The starting design is an 84-residue helical minibinder directed against a bacterial ester cyclase.

Target sequence: MNAKDLVATYIEEVWNCGNLAALSDLTAPGFTYHLGGQPPRDLAGMEQFLAGTREAFPDWRVTVESIVGNESLVAVRWSGEVTHLGLFHGAPATGKKVSVSGINLYRIEGGKVAQEWEQMDSLGMLGQLGILPT

Starting binder: SEGEAMAEELIFGALWMANQLMRYARARFPPEDVEEIRRRMQEVIDRKAELLRNHPELPREELERILVEAHEEFLEIIRDAMRR

Backbone model:
């Protein structure tokens, strides 16, 4: 499986399906997940983050809009529509459907995802949810 | 432990929300008001993080209620600034 196919599989199984066995199988020892300048999360932290994401947005699913890279580094532009049905970082469910989008970068090592960096349009999402102050 | 890992993820969630609200505030308020908002949000974060870390044995619902309270306090800080 080439690097782009690996990343597409990772997004489908891990992000879209919430498959924690796939998370373990597709990541390298020492895997780290990086969101928007937050301290990196290890595998256990990533498992907790995915669980929180699916609690807030049980229908979480994203489409790979663009994918580019080589055998060691892959970038993905993604988008999706999700419904805010659970607690999201202290914000109670709004019931609103929102558009989400972002770019992730993946470092590949030994046929496994070694690092994942994510930048998403967080203010766009929060604005759509109606939870920014008025 | 599992409760300790949960507490840290909830603290990360509070930090993430505060950061988004600070980005909102920086776009809308003069620098002195932004610094006061930042200071007040940090005080909320420090208090709630202490509660979450010191009581990881609490039921998930109670830990999540602390996080909801943090969110409500963040919003009130910004609303206070808007009223001035």
């Amino acid at each position: 499986m080439n690097a782009k196919d690996l990343v597409a599989t990772y997004i489908e199984e891990v992000w879209n399906c919430g498959n924690l066995a796939a998370l373990s199988d597709l990541t390298a020892p020492g895997f780290t997940y990086h969101l928007g300048g937050q301290p990196p999360r290890d595998l256990a932290g990533m498992e907790q983050f995915l669980a929180g994401t699916r609690e807030a947005f049980p229908d979480w699913r994203v489409t790979v809009e663009s994918i580019v890279g080589n055998e060691s580094l892959v970038a993905v532009r993604w988008s999706g529509e999700v419904t805010h049905l659970g607690l999201f970082h202290g914000a109670p469910a709004t019931g609103k459907k929102v558009s989400v989008s972002g770019i992730n970068l993946y470092r590949i090592e030994g046929g496994k995802v070694a690092q994942e960096w994510e930048q998403m349009d967080s203010l766009g999402m929060l604005g759509q949810l109606g939870i920014l102050p008025t | 432990s599992e409760g300790e890992a949960m507490a840290e993820e909830l603290i990360f969630g509070a930090l993430w929300m505060a950061n988004q609200l600070m980005r909102y505030a920086r776009a809308r308020f003069p620098p002195e008001d932004v610094e006061e908002i930042r200071r007040r949000m940090q005080e909320v974060i420090d208090r709630k993080a202490e509660l979450l870390r010191n009581h990881p044995e609490l039921p998930r619902e109670e830990l999540e209620r602390i996080l909801v309270e943090a969110h409500e306090e963040f919003l009130e800080i910004i609303r206070d600034a808007m009223r001035r």

Two binder helices form the interface. On helix 1, Glu9 makes a salt bridge with target Arg41, Phe12 rests on target Pro39, and Trp16 and Met17 meet target His89 and Leu126. Helix 3 runs along the target loop containing Gly90 and Ala91 and reaches target Pro133.

All structures and binding effects here are computed, and none has been tested by experiment. Each design mutates the template, meaning the best binder so far. Residues belong to the binder unless labelled as the target's.

## Design 1: Glu64Asp, Leu75Tyr

The prediction for Glu64Asp with Leu75Tyr is reduced binding. In the template's helix 3, Glu64 touches target Leu87 near the like-charged target Glu55, and Leu75 meets target Pro133. The variant has no reliable placement. Aspartate keeps the negative charge and favors helices less, while tyrosine may crowd the proline.

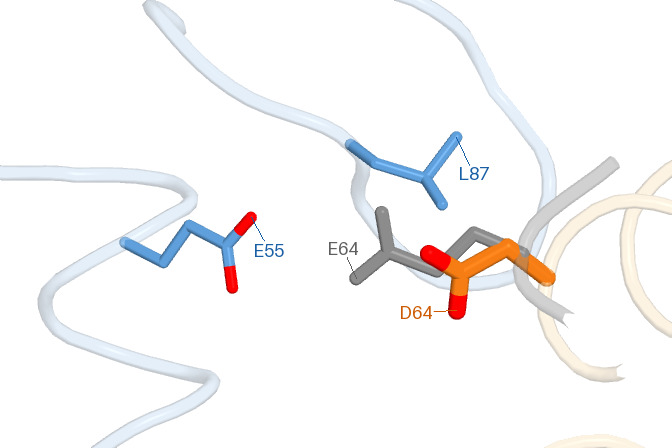
Glu64Asp beside target Glu55 and Leu87, with the old side chain gray, the new one orange and target residues blue. In every panel, a dashed line is a polar contact in that particular model; a bond that most other predictions lack is treated as absent in the text.

## Design 2: Leu67Ala, Ile78Glu

Should the binder carry Leu67Ala and Ile78Glu, its predicted affinity falls. Leu67 lies against target His89 and Gly90, and Ile78 against target Pro133. No convincing complex emerges. Either trimming the leucine or placing a charge beside the nonpolar proline ring could be responsible.

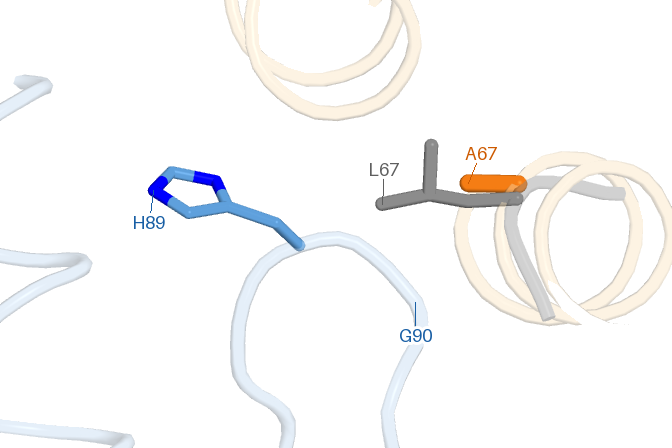
Leu67Ala, overlaid on the template's pose, near target His89 and Gly90.

## Design 3: Gly13Ser, Phe29Val

With Gly13Ser and Phe29Val, predicted binding improves. Gly13 only grazes target His89, whereas serine rests against it and forms a hydrogen bond. Position 29, in a loop, makes no lasting target contact with either side chain. The serine contact is a plausible explanation, although the mutations are not tested separately. This design becomes the template.

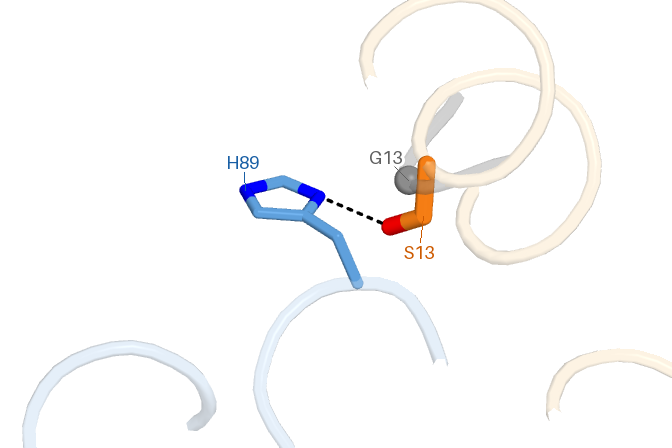
Gly13Ser beside target His89.

## Design 4: Met17Lys, Leu75Phe

Against the template, the Met17Lys and Leu75Phe variant loses heavily on predicted affinity. Met17 contacts target His89 and Leu126, and Leu75 contacts target Pro133. The variant finds no dependable pose. Lysine would bring charge into a largely nonpolar patch, and phenylalanine may fit poorly in the leucine's place.

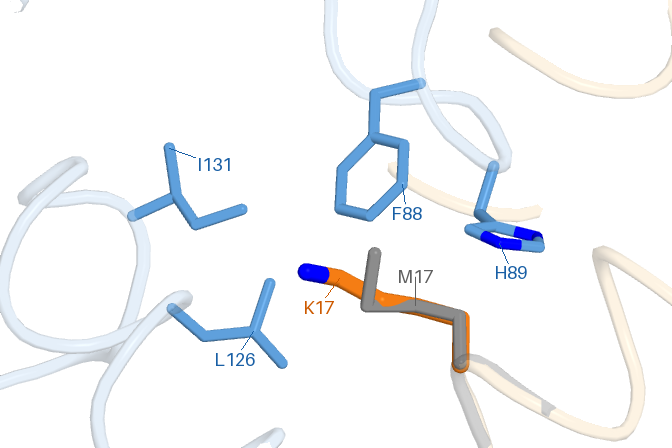
Met17Lys, overlaid on the template's pose, among target Phe88, His89, Leu126 and Ile131.

## Design 5: Tyr24Arg, Leu67Ala

If the binder acquires Tyr24Arg and Leu67Ala, the modelled complex is far less stable. Tyr24, on helix 1, covers target Leu132 and Pro133 and hydrogen-bonds to the proline's backbone. Arginine may be a poor substitute for that ring, while alanine shortens the reach toward target His89. The variant's placement is too uncertain to show new contacts.

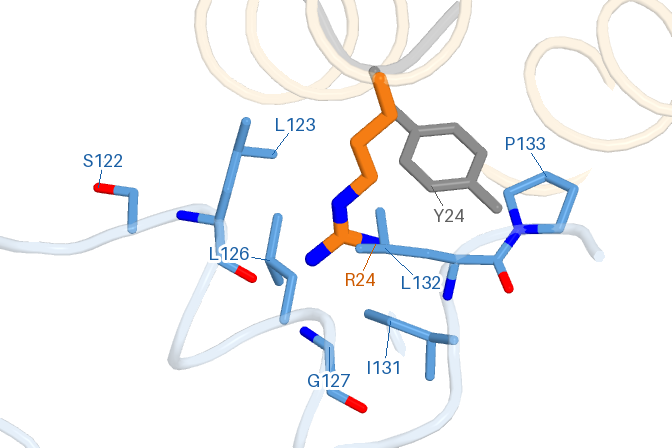
Tyr24Arg, overlaid on the template's pose, near target Leu126, Leu132 and Pro133.

## Design 6: Trp16Thr, Val68Thr

For Trp16Thr with Val68Thr, the prediction is sharply reduced binding. Trp16 spans target Gln38, Phe88, His89, Ser122 and Leu126, while Val68 touches target Leu87 and Gly90. No clear pose remains. Threonine probably cannot fill the tryptophan's space, and at 68 it adds polarity to a nonpolar contact.

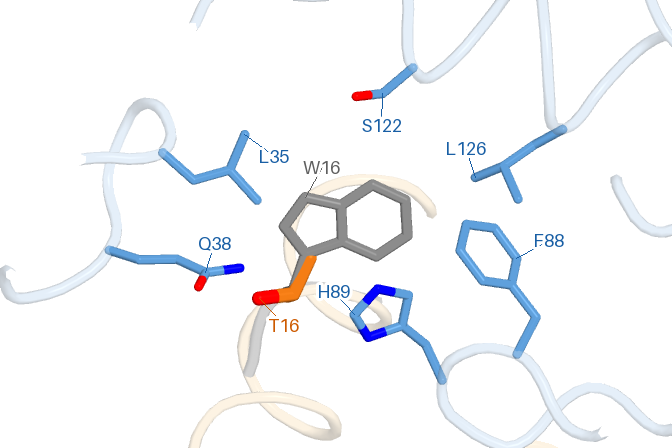
Trp16Thr, overlaid on the template's pose, near target Phe88, His89 and Leu126.

## Design 7: Ser13Phe, Met17Ile

Should the binder carry Ser13Phe and Met17Ile, its expected affinity falls steeply. Both original residues touch target His89, and the variant cannot be placed reliably. Phenylalanine removes the hydrogen-bonding hydroxyl and may be too large, while branched isoleucine lacks methionine's flexible reach.

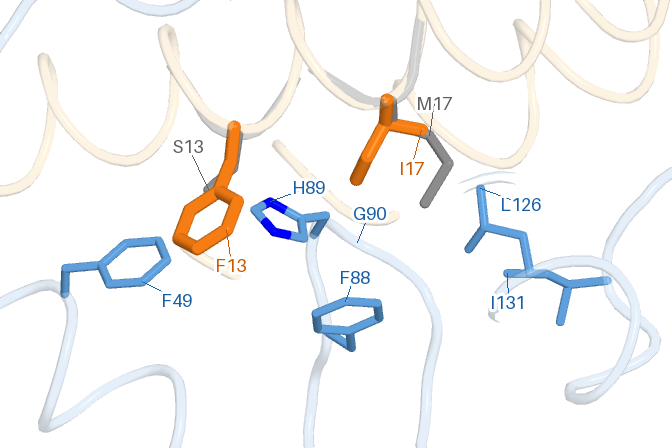
Ser13Phe and Met17Ile, overlaid on the template's pose, near target Phe88, His89 and Leu126.

## Design 8: Leu67Trp, Ile78Gly

With Leu67Trp and Ile78Gly, predicted binding suffers greatly, and the binder's position becomes uncertain. Tryptophan may crowd target His89 and Gly90, where the leucine sits. Glycine removes the side chain that meets target Pro133 and may also loosen helix 3.

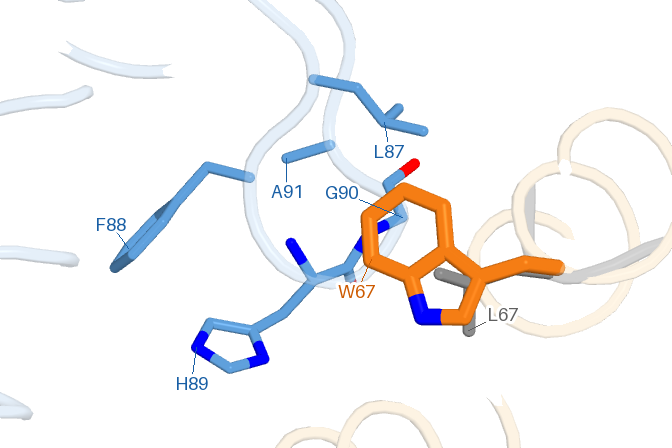
Leu67Trp, overlaid on the template's pose, along target Leu87 to Ala91.

## Design 9: Glu9Asn, His71Phe

Against the template, the Glu9Asn and His71Phe variant wins on predicted affinity. Asn9 gives up the salt bridge to target Arg41 and only brushes that region. On helix 3, Phe71 keeps histidine's contacts with target Gly90 and Ala91 and adds target Pro92 and Ile131. The broader nonpolar contact may explain the gain, though neither mutation is isolated. Both are carried forward.

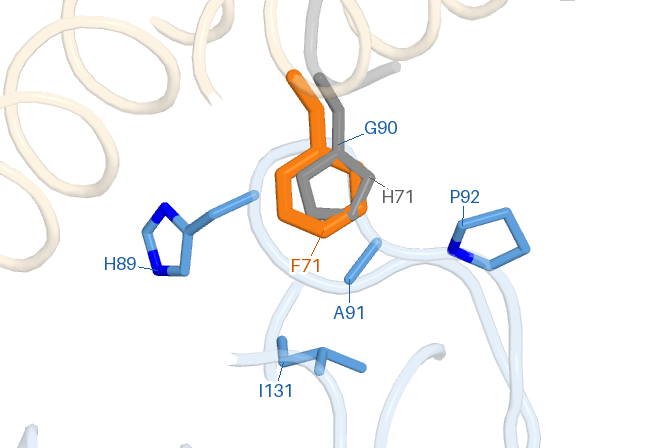
His71Phe beside target Gly90, Ala91, Pro92 and Ile131.

## Design 10: Gln20His, Phe71Gln

If the binder acquires Gln20His and Phe71Gln, the computed complex is much less stable. His20 keeps glutamine's contacts with target Ser122 and Leu126 and hydrogen-bonds to the serine. Gln71 bonds to the backbone of target Ala91 but loses target Pro92 and Ile131, while Val68 gains contact with target Gly90. These additions apparently cannot replace the nonpolar coverage, although His20 may have its own cost.

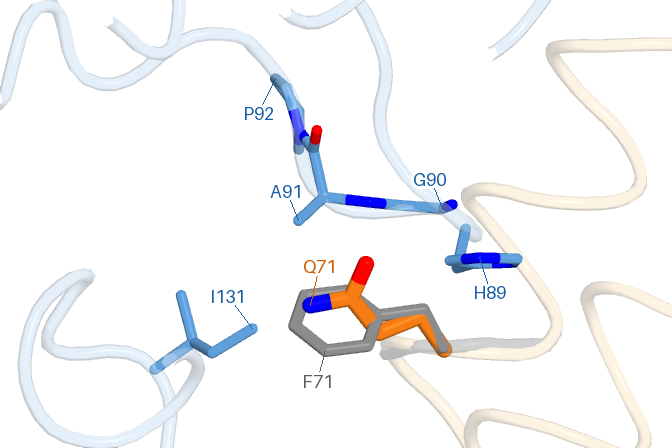
Phe71Gln beside target Gly90, Ala91, Pro92 and Ile131.

## Design 11: Met17Phe, Ile78Met

Met17Phe with Ile78Met is predicted to reduce binding severely, and no trustworthy pose results. Both mutations remain hydrophobic, so shape may matter. A rigid ring may not fit where Met17 meets target His89 and Leu126, and methionine may sit differently from isoleucine on target Pro133.

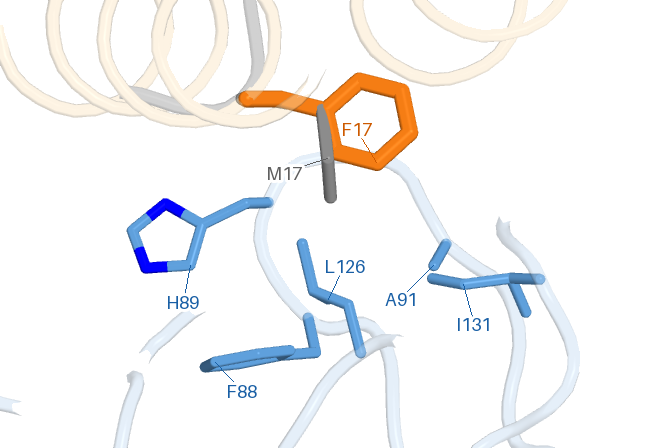
Met17Phe, overlaid on the template's pose, near target Phe88, His89 and Leu126.

## Design 12: Leu67Ala

Should the binder carry Leu67Ala alone, its predicted affinity rises. Leucine's contacts with target His89 and Gly90 shrink to a glancing touch on the glycine, and Ser13 loses its hydrogen bond to target His89. These losses do not explain the gain. The setbacks in designs 2 and 5 may have come from the partner mutations, although those templates also lacked Asn9 and Phe71. Ala67 joins the template.

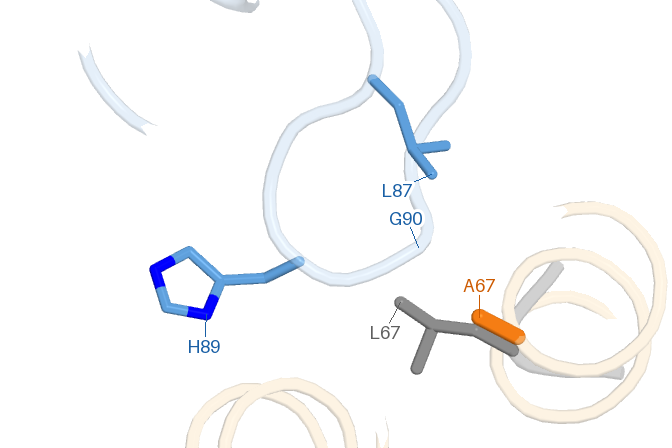
Leu67Ala beside target Leu87, His89 and Gly90.

## Design 13: Phe12Leu, Leu15Gln

With Phe12Leu and Leu15Gln, predicted binding is essentially unaffected. Phe12 touches target Gln38, Pro39 and Arg41, whereas leucine retains only the proline. Gln15 loses leucine's contact with that same proline. This edge of helix 1 appears tolerant, and the template stays unchanged.

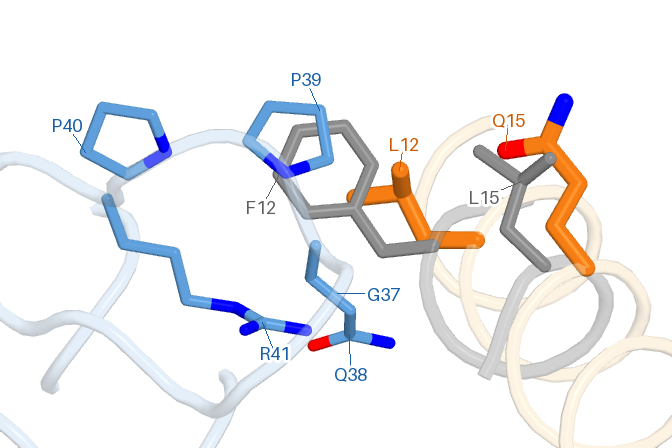
Phe12Leu and Leu15Gln along target Gly37 to Arg41.

## Design 14: Ser13Glu, Arg79Ile

Against the template, the Ser13Glu and Arg79Ile variant loses badly on predicted affinity. The binder adopts a different pose. Ser13 lay against target His89, but Glu13 forms a salt bridge with target Arg77 and touches target Ile103. Ile79, on helix 3, meets target Asn70, whereas arginine skimmed target Pro133. A larger, charged residue at 13 may be incompatible with the original site.

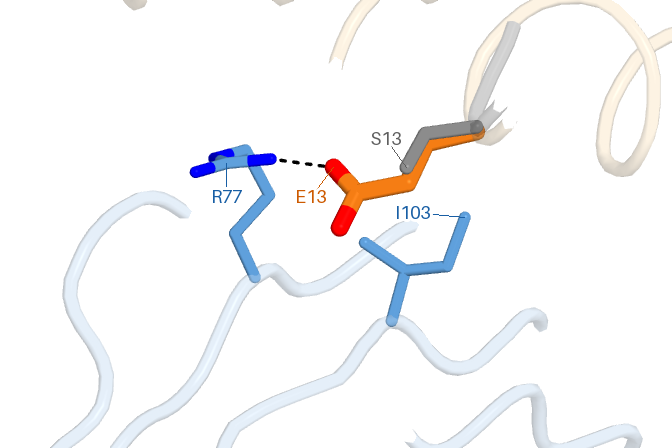
Ser13Glu near target Arg77 and Ile103, with the old binder overlaid on the new pose.

## Design 15: Phe12Leu

If the binder acquires only Phe12Leu, the modelled complex is about as stable as before. Leucine contacts target Pro39 and Arg41 but loses target Gln38. An aromatic ring therefore seems unnecessary here, and the template keeps Phe12.

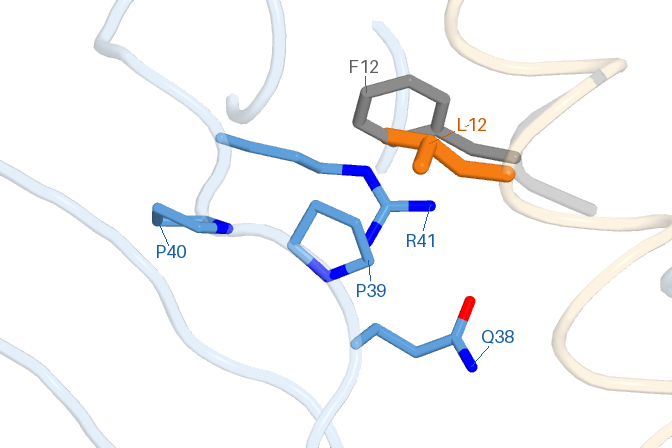
Phe12Leu beside target Gln38, Pro39, Pro40 and Arg41.

## Design 16: Asn9Glu, Gln20Asn

The prediction for Asn9Glu with Gln20Asn is greatly reduced binding. Glu9 replaces the template's hydrogen bond to target Arg41 with a salt bridge and adds contact with target Phe49. Ser13 regains its bond to target His89. The shorter Asn20 still hydrogen-bonds to target Ser122 and touches target Leu126, but fits less closely against the serine. So small a loss does not readily explain the drop.

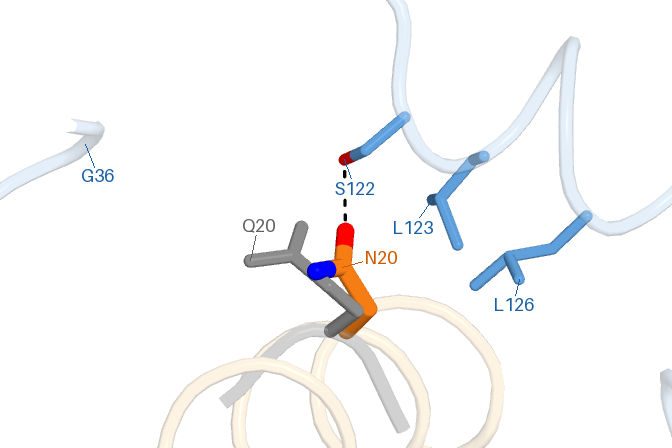
Gln20Asn beside target Gly36, Ser122, Leu123 and Leu126.

## Design 17: Phe12Val, Met17Val

Should the binder carry Phe12Val and Met17Val, its predicted affinity falls sharply. Val12 keeps only target Gln38, and Val17 keeps target His89 but loses target Leu126. Although Ser13 recovers its hydrogen bond, Trp16 loses target Leu35, Phe88 and Leu126. Shortening both neighbors seems to unseat the tryptophan.

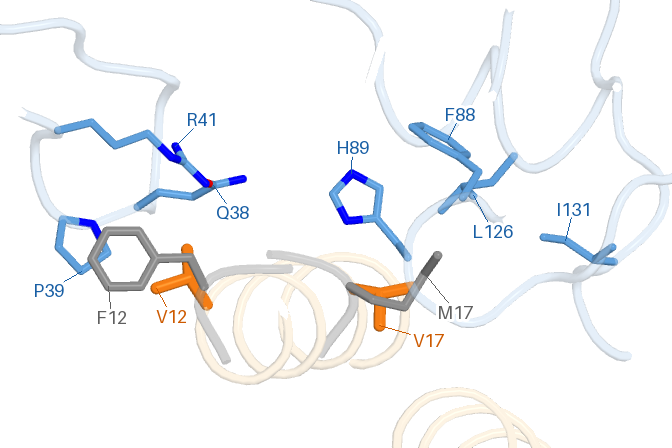
Phe12Val and Met17Val near target Gln38, Pro39, His89 and Leu126.

## What the target asks of a binder

The best binder is design 12, which carries Glu9Asn, Gly13Ser, Phe29Val, Leu67Ala and His71Phe. Its interface is modelled with confidence, and its predicted binding is far better than the starting design's.

Final binder: SEGEAMAENLIFSALWMANQLMRYARARVPPEDVEEIRRRMQEVIDRKAELLRNHPELPREELERIAVEAFEEFLEIIRDAMRR

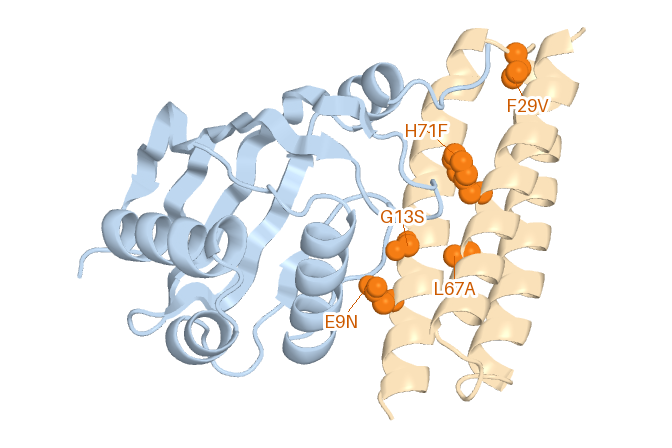
The final complex, with the target pale blue, the binder pale orange and the side chains that differ from the start as orange spheres.

The predictions favor a largely nonpolar interface, though paired mutations leave most individual contributions uncertain. On helix 1, they favor large Trp16 and flexible Met17 against target His89 and Leu126, small Ser13 beside that histidine, and Gln20 at target Ser122. Position 9 accommodates neutral asparagine, and position 12 accepts phenylalanine or leucine. On helix 3, they favor aromatic Phe71 across target Pro92 and Ile131, with small alanine at 67. Tyr24, Leu75 and Ile78 supply hydrophobic cover around target Pro133.

The predictions argue against bulk at 13 or 67, shrinking Trp16, replacing Met17, and bringing charge into the nonpolar patches. An added hydrogen bond or salt bridge is no assurance of better predicted binding.